Student: The target is a PIN domain-containing protein from Massilia: MAIALIDTNIVIDFFNGVPNARKELLYYTDIAVSNITYMEFAIGLRRDVGQGTITTAEFADSMAKLAGLLVIQINQKITDKAIDIRANSILGPNKGIKLPDALILATAESEGRYMVTRDVMGYASPLMRIPYQLSDQGILDLELPQPR

The starting design is a 76-residue minibinder: MSMTEEERRELLDAFFEALDRAARAPTKKEKRALLDPLEEPLEAYRKLLEADPDSDDEDWDLAFEFRIAFQRVRRQ

Modelled complex:
Amino acid sequence: MAIALIDTNIVIDFFNGVPNARKELLYYTDIAVSNITYMEFAIGLRRDVGQGTITTAEFADSMAKLAGLLVIQINQKITDKAIDIRANSILGPNKGIKLPDALILATAESEGRYMVTRDVMGYASPLMRIPYQLSDQGILDLELPQPR
Amino acid sequence: MSMTEEERRELLDAFFEALDRAARAPTKKEKRALLDPLEEPLEAYRKLLEADPDSDDEDWDLAFEFRIAFQRVRRQ
């Protein structure tokens, strides 16, 4: 049975009712987010409350749903892996994997979890899962087989 | 033979009842003994939702709510 770490975009897509996120998330027996994702999602919701686009009750409900996921805190093992991921990526052809993404990737790798994202990130791993992409043209399902 | 929407909801209600029993079980071992047999039926339910063009957002939201509560109780 497979276990996953999902990134902020997948969390947002799920809360927005994107069918492809729902399909993917129900493959896993255990779903986690990094502390980075938790912070990014909470910050966005706090902004939405401040702007009046959601109520404080809606904020609390969304945070309770997020808290049902395992929130993995950054520890030294994850920190060291993120340093390696970021530092090695700088030597590549792109501007590298930014530190927040490197921390998310390091969390998934340290936990032996599938990294579920819609962003290629320029990182190669047998546990990377990119089940769909969003574009101006809509959703492109990549028709991945169920994870092992 | 397909399940009706009412039958799907009754099955999901049974999942939440089993979850409630597991939440009240006193040890992690007992919680897992009650929960782990539900994985196969839950996978079957997921496939039914995926195959049913009439499944709605509430069906999917409840399935996810169950998965989240399942994993939380299983760790207790």
């Amino acid at each position: 049975m497979a276990i996953a770490l999902i990134d902020t975009n997948i969390v947002i897509d799920f809360f927005n009712g994107v069918p492809n996120a729902r399909k993917e998330l129900l493959y896993y027996t255990d779903i986690a987010v990094s502390n980075i994702t938790y912070m990014e999602f909470a910050i966005g919701l706090r902004r939405d409350v401040g702007q009046g686009t959601i109520t404080t009750a809606e904020f609390a409900d969304s945070m309770a749903k997020l808290a049902g996921l395992l929130v993995i805190q950054i520890n030294q093992k994850i920190t060291d892996k993120a340093i390696d991921i970021r530092a090695n990526s700088i030597l590549g052809p792109n501007k590298g994997i930014k530190l927040p993404d490197a921390l998310i990737l390091a969390t998934a790798e340290s936990e032996g979890r599938y990294m579920v994202t819609r962003d290629v990130m320029g990182y190669a791993s047998p546990l990377m899962r990119i089940p769909y992409q969003l574009s101006d043209q809509g959703i492109l399902d990549l028709e991945l087989p169920q994870p092992r | 033979m397909s399940m009706t929407e009412e039958e799907r909801r009754e099955l999901l209600d049974a999942f939440f009842e089993a979850l409630d029993r597991a939440a009240r079980a006193p040890t992690k071992k007992e919680k897992r003994a009650l929960l782990d047999p539900l994985e196969e039926p839950l996978e079957a339910y997921r496939k039914l939702l995926e195959a049913d063009p009439d499944s709605d957002d509430e069906d999917w939201d409840l399935a996810f709510e169950f998965r989240i509560a399942f994993q939380r109780v299983r760790r207790q």

Where do they meet?

Tutor: The binder's second and third helices cover the target's Phe14, the helix and loop from Arg22 to Thr29, the strand residues Asp30 and Ile31, and the stretch around Gly68 to Leu70. Every structure and outcome here is computed, not measured.

Student: Each round alters the working design, our best binder so far. The first puts histidine in place of Arg67 and leucine in place of Arg72. These arginines hydrogen-bond to the target's backbone at Tyr28 and Ala67, respectively. What is the predicted effect?

Tutor: Decline, and a steep one. No reliable complex emerges. Losing those bonds may explain it, though either substitution could be responsible.

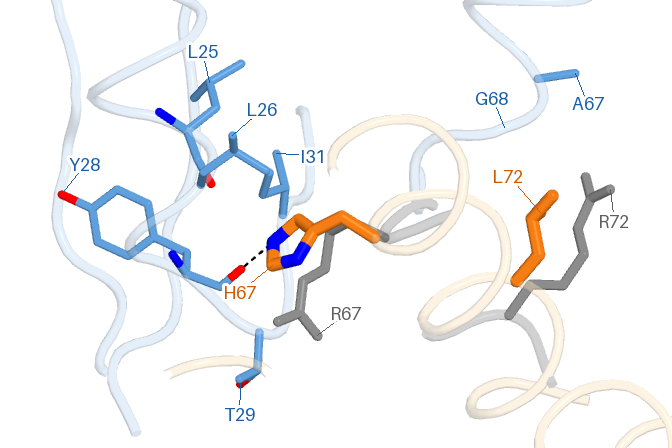
Histidine and leucine in place of binder Arg67 and Arg72, near target Tyr28 and Ala67, with old side chains gray, new ones orange and target residues blue. Each close-up shows one of several predicted models, with close polar atoms joined by dashes; the text counts only contacts that most of the models share.

Student: Binder Arg75 forms a salt bridge with target Asp30 and rests on Leu70, near the like-charged Arg113. Does glutamate in its place help or harm?

Tutor: It harms predicted binding, and the binder's placement becomes uncertain. Repulsion from Asp30 probably outweighs any attraction to Arg113.

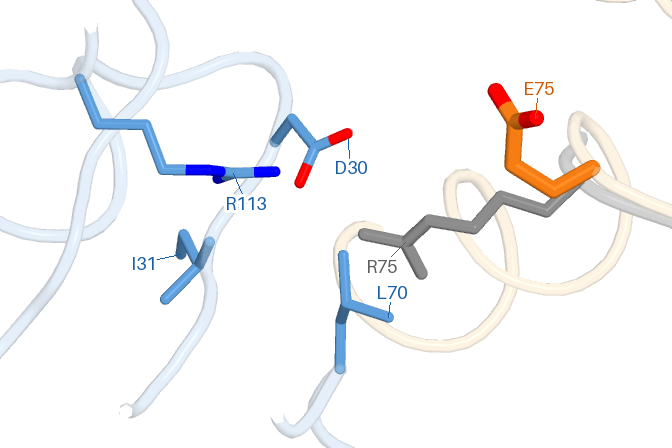
Glutamate in place of binder Arg75, with target Asp30, Leu70 and Arg113.

Student: Besides its backbone bond, binder Arg67 touches target Thr29. Does lysine in its place improve binding?

Tutor: No, the prediction is roughly neutral, so arginine stays. Lysine keeps the bond to target Tyr28 and leans on Leu26. Another long, flexible, positive donor apparently serves.

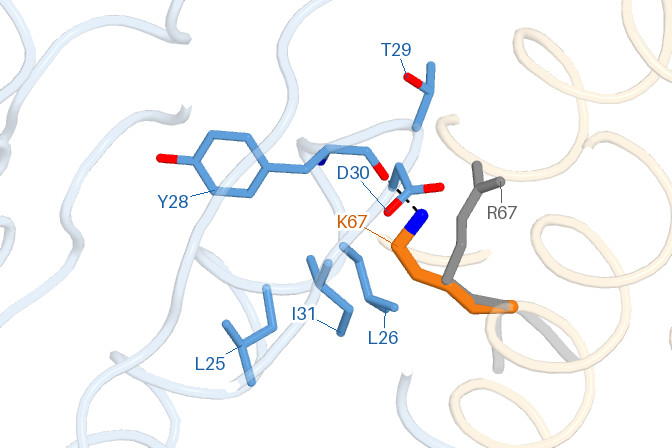
Lysine in place of binder Arg67, with target Leu26, Tyr28 and Thr29.

Student: Binder Ile68 lies against target Gly68 and Leu69, while binder Gln71 touches target Asp30 and bonds to the Ile31 backbone. Do valine in place of Ile68 and serine in place of Gln71 strengthen binding?

Tutor: Yes, modelled binding strengthens, and both enter the working design. Valine keeps isoleucine's contacts, and serine bonds to the target's backbone at Thr29 as well as Ile31. Smaller side chains may let the helix sit closer, although salt bridges to target Arg22 and Lys23 are lost. Neither substitution can take sole credit.

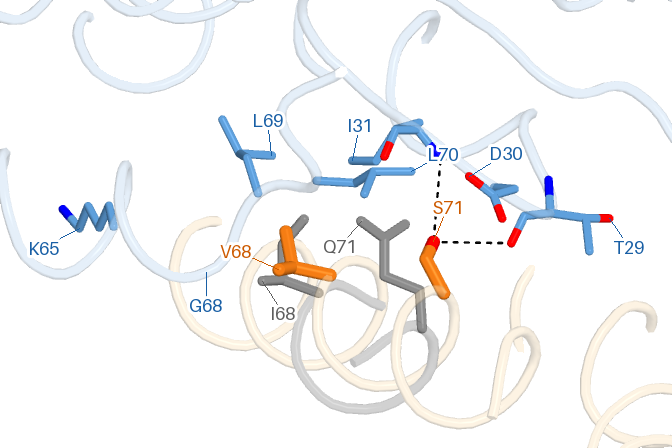
Valine and serine in place of binder Ile68 and Gln71, with target Thr29, Ile31, Gly68 and Leu69.

Student: Binder Glu39 now hydrogen-bonds to target Thr29 and touches Met1, and binder Arg74 also meets Thr29. Suppose we put lysine in place of Glu39 and alanine in place of Arg74?

Tutor: Binding is predicted to weaken, so we keep neither. Lysine touches both target residues without the hydrogen bond, and alanine only grazes target Asp30. Either loss could matter.

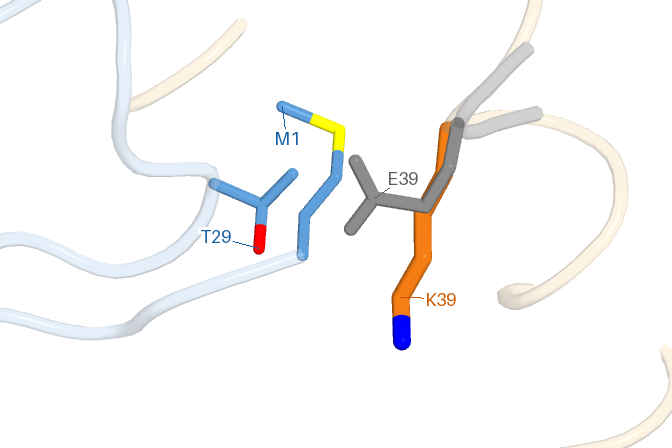
Lysine in place of binder Glu39, with target Met1 and Thr29 and the old binder overlaid on the new pose.

Student: Binder Arg67 now bonds to the target's backbone at Leu26 and Tyr28. Should tyrosine in its place be carried forward?

Tutor: No, it seems to undermine predicted binding severely, leaving no dependable pose. A rigid ring probably cannot reach the backbone oxygens as arginine and lysine do.

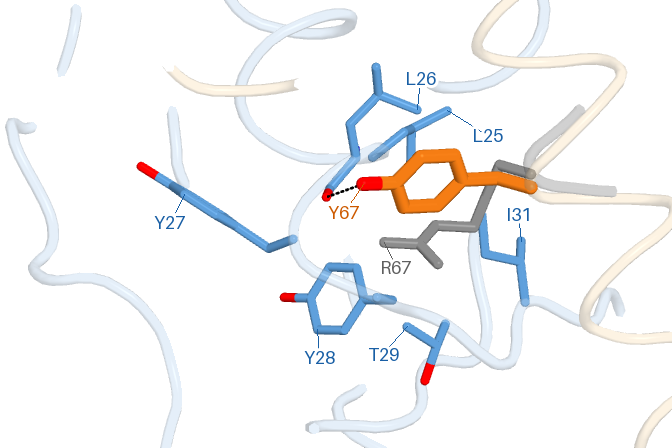
Tyrosine in place of binder Arg67, with target Leu26, Tyr28 and Thr29.

Student: Binder Glu50 touches target Lys23, and binder Val68 covers target Gly68 and Leu69. In brief, what follows from tyrosine in place of Glu50 and asparagine in place of Val68?

Tutor: A sharp predicted decline, with no trustworthy complex. Asparagine may bury a polar group on a nonpolar patch, but tyrosine also removes a favorable charge beside Lys23.

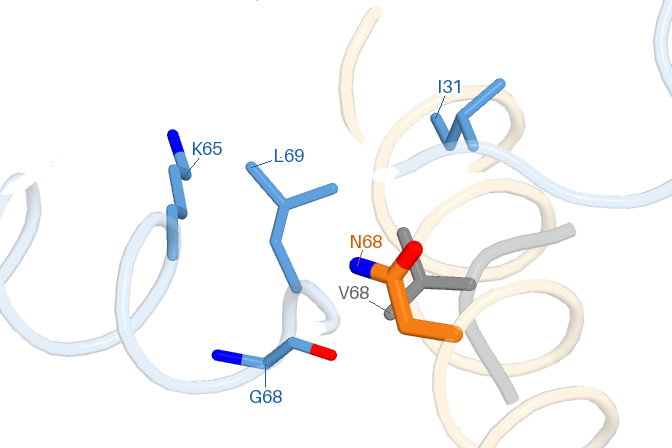
Asparagine in place of binder Val68, with target Gly68 and Leu69.

Student: Binder Glu43 just brushes target Gln146, and binder Arg74 rests on target Thr29. Do aspartate in place of Glu43 and tryptophan in place of Arg74 help or harm?

Tutor: They help in the prediction, and both join the working design. Aspartate hydrogen-bonds to Gln146, as does binder Arg46. Tryptophan spreads over target Met1, Ile3, Thr29 and Asp30, a partly greasy surface that plausibly suits a broad ring. Their separate contributions are unknown.

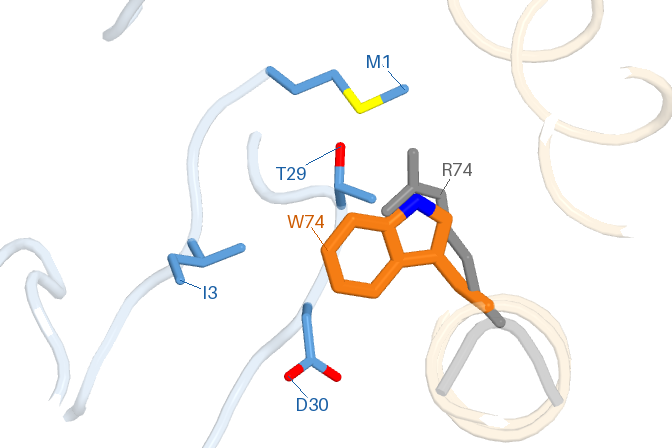
Tryptophan in place of binder Arg74, with target Met1, Ile3, Thr29 and Asp30.

Student: Binder Val68 sits on target Gly68, while binder Ser71 bonds to the target's Thr29 backbone and touches Asp30. Does glutamate in place of each improve binding?

Tutor: No, predicted binding is much worse, and no convincing arrangement appears. Both spots may be too snug for a charged group, and Asp30 would probably repel Glu71.

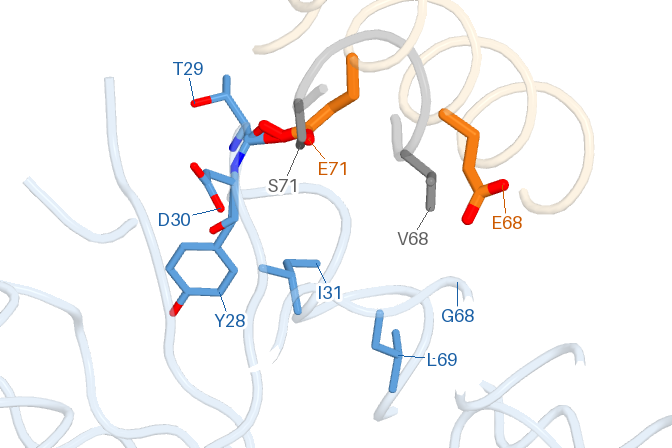
Glutamates in place of binder Val68 and Ser71, with target Thr29, Asp30 and Gly68.

Student: Binder Phe66 has no lasting contact with the target. Does leucine in its place strengthen binding?

Tutor: Yes, computed binding strengthens, and the working design takes it. Leucine makes no lasting contact either, and binder Asp43 loses its bond to target Gln146. The contacts don't explain this gain.

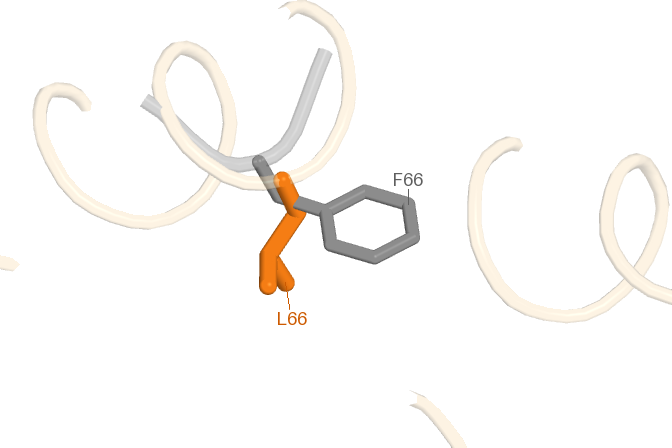
Leucine in place of binder Phe66, with no target residue near enough to draw.

Student: Binder Ala44 stays clear of the target, while binder Ala63 touches target Leu26. What would happen with valine in place of Ala44 and leucine in place of Ala63?

Tutor: Binding is expected to weaken greatly. Valine stays clear and leucine still meets Leu26, but binder Trp60 loses target Lys23 and binder Trp74 loses target Met1. Added bulk may shift the helix.

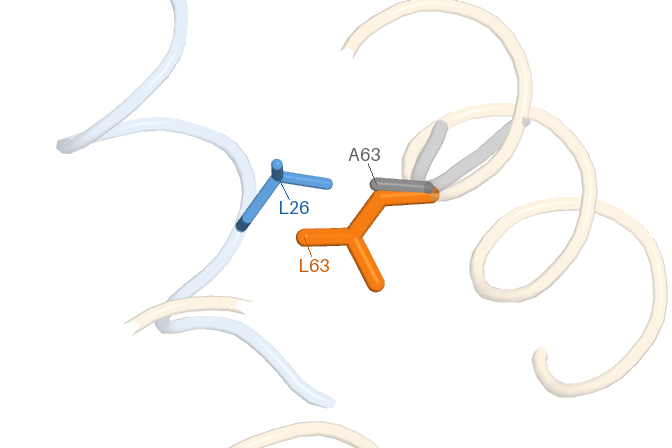
Leucine in place of binder Ala63, with target Leu26.

Student: Binder Pro41 also has no steady target contact. Should serine in its place, together with leucine in place of Ala63, go forward?

Tutor: No, the pair lowers predicted binding, though less severely. Serine gains no steady contact, and binder Trp60 again parts from target Lys23. The shared leucine is the suspect.

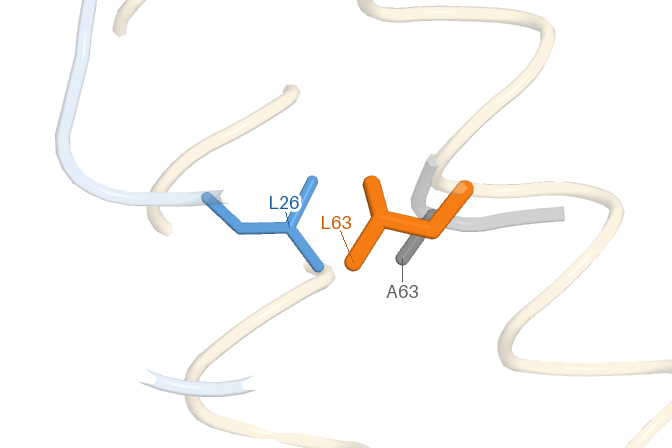
Leucine in place of binder Ala63, with target Leu26, in the variant carrying Ser41.

Student: Take leucine in place of Ala63 alone, facing target Leu26. What is the consequence?

Tutor: Decline, predicted to be large, so leucine is enough to do the damage. It still touches Leu26, but binder Trp60 loses target Lys23 and binder Arg46 its bond to target Gln146. There seems to be room only for something small.

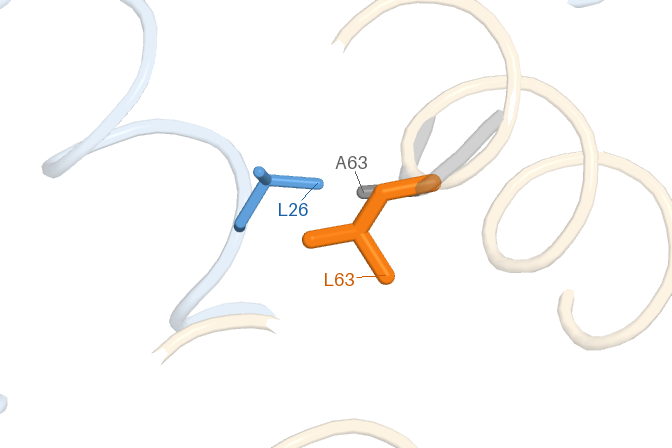
Leucine alone in place of binder Ala63, with target Leu26.

Student: Binder Thr4 lies in a loop off the interface, and binder Arg72 now only skims target Gly68. Do serine in place of Thr4 and lysine in place of Arg72 help or harm?

Tutor: Neither, really, in the prediction, so the working design stands. Serine stays off the target and lysine rests on Gly68. Both substitutions preserve the chemistry, which may be why little changes.

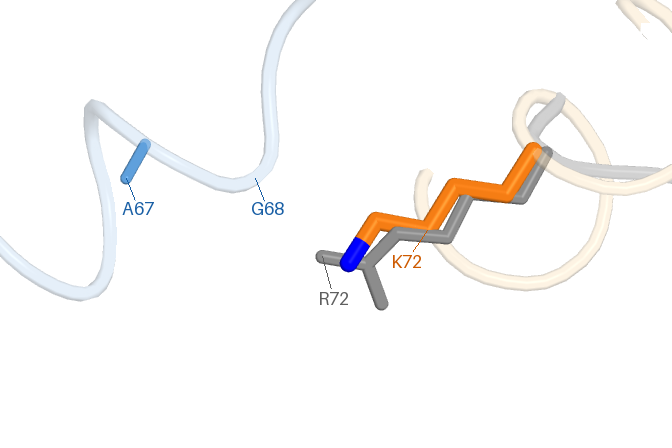
Lysine in place of binder Arg72, with target Ala67 and Gly68.

Student: Binder Phe64 nestles against target Phe14 and Leu69. Does alanine in its place improve binding?

Tutor: No, modelled binding is far worse, and the complex cannot be placed reliably. A methyl group probably leaves this hydrophobic patch unfilled.

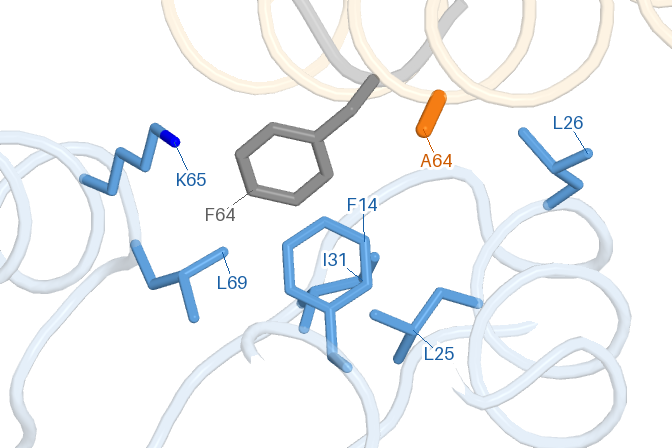
Alanine in place of binder Phe64, with target Phe14, Leu25 and Leu69.

Student: Binder Phe70 has only a glancing contact with target Thr29. Does glutamate in its place strengthen binding?

Tutor: No, predicted binding gets much weaker. Glutamate meets Thr29, but binder Glu39 loses its hydrogen bond there, and binder Arg46 loses its bond to target Gln146. The ring may support the binder's own helix packing.

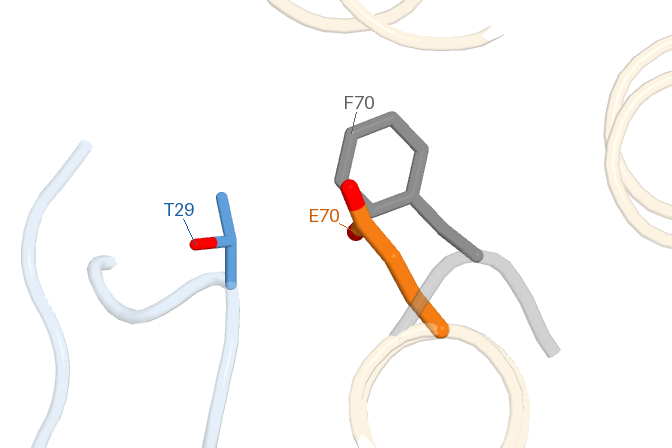
Glutamate in place of binder Phe70, with target Thr29.

Student: Which design comes out best overall?

Tutor: The one carrying Asp43, Leu66, Val68, Ser71 and Trp74, predicted to bind far better than the start, with a confidently modelled interface: MSMTEEERRELLDAFFEALDRAARAPTKKEKRALLDPLEEPLDAYRKLLEADPDSDDEDWDLAFELRVAFSRVWRQ

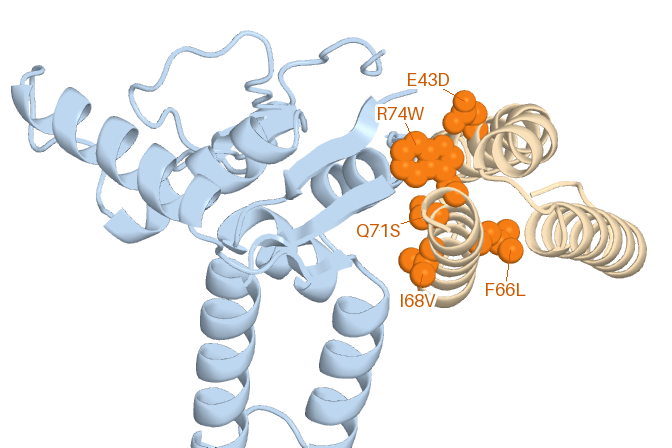
The whole final complex, with the target pale blue, the binder pale orange and side chains that differ from the start as orange spheres.

Student: So what does this target want from a binder?

Tutor: The predictions favor a third helix with large aromatics and small residues in the right places. Binder Phe64 covers target Phe14 and Leu69, and binder Trp74 covers target Met1 and Ile3. Binder Ala63 stays small against target Leu26. Compact Val68 and hydrogen-bonding Ser71 are favored as a pair.

Binder position 67 wants arginine or lysine to reach the target's Tyr28 backbone, and position 75 a positive partner for target Asp30. Binder Trp60 lies along the target's Arg22 helix, and binder Asp57 and Asp61 pair with target Arg22 and Lys65, though these positions are untested. Leucine is favored at binder position 66 for unclear reasons.

The predictions disfavor bulk at binder position 63, a ring at 67, losing the ring at 64, and glutamate at 70 or 75. Polar residues at 68 and glutamate at 71 also look risky, but appear only in paired substitutions.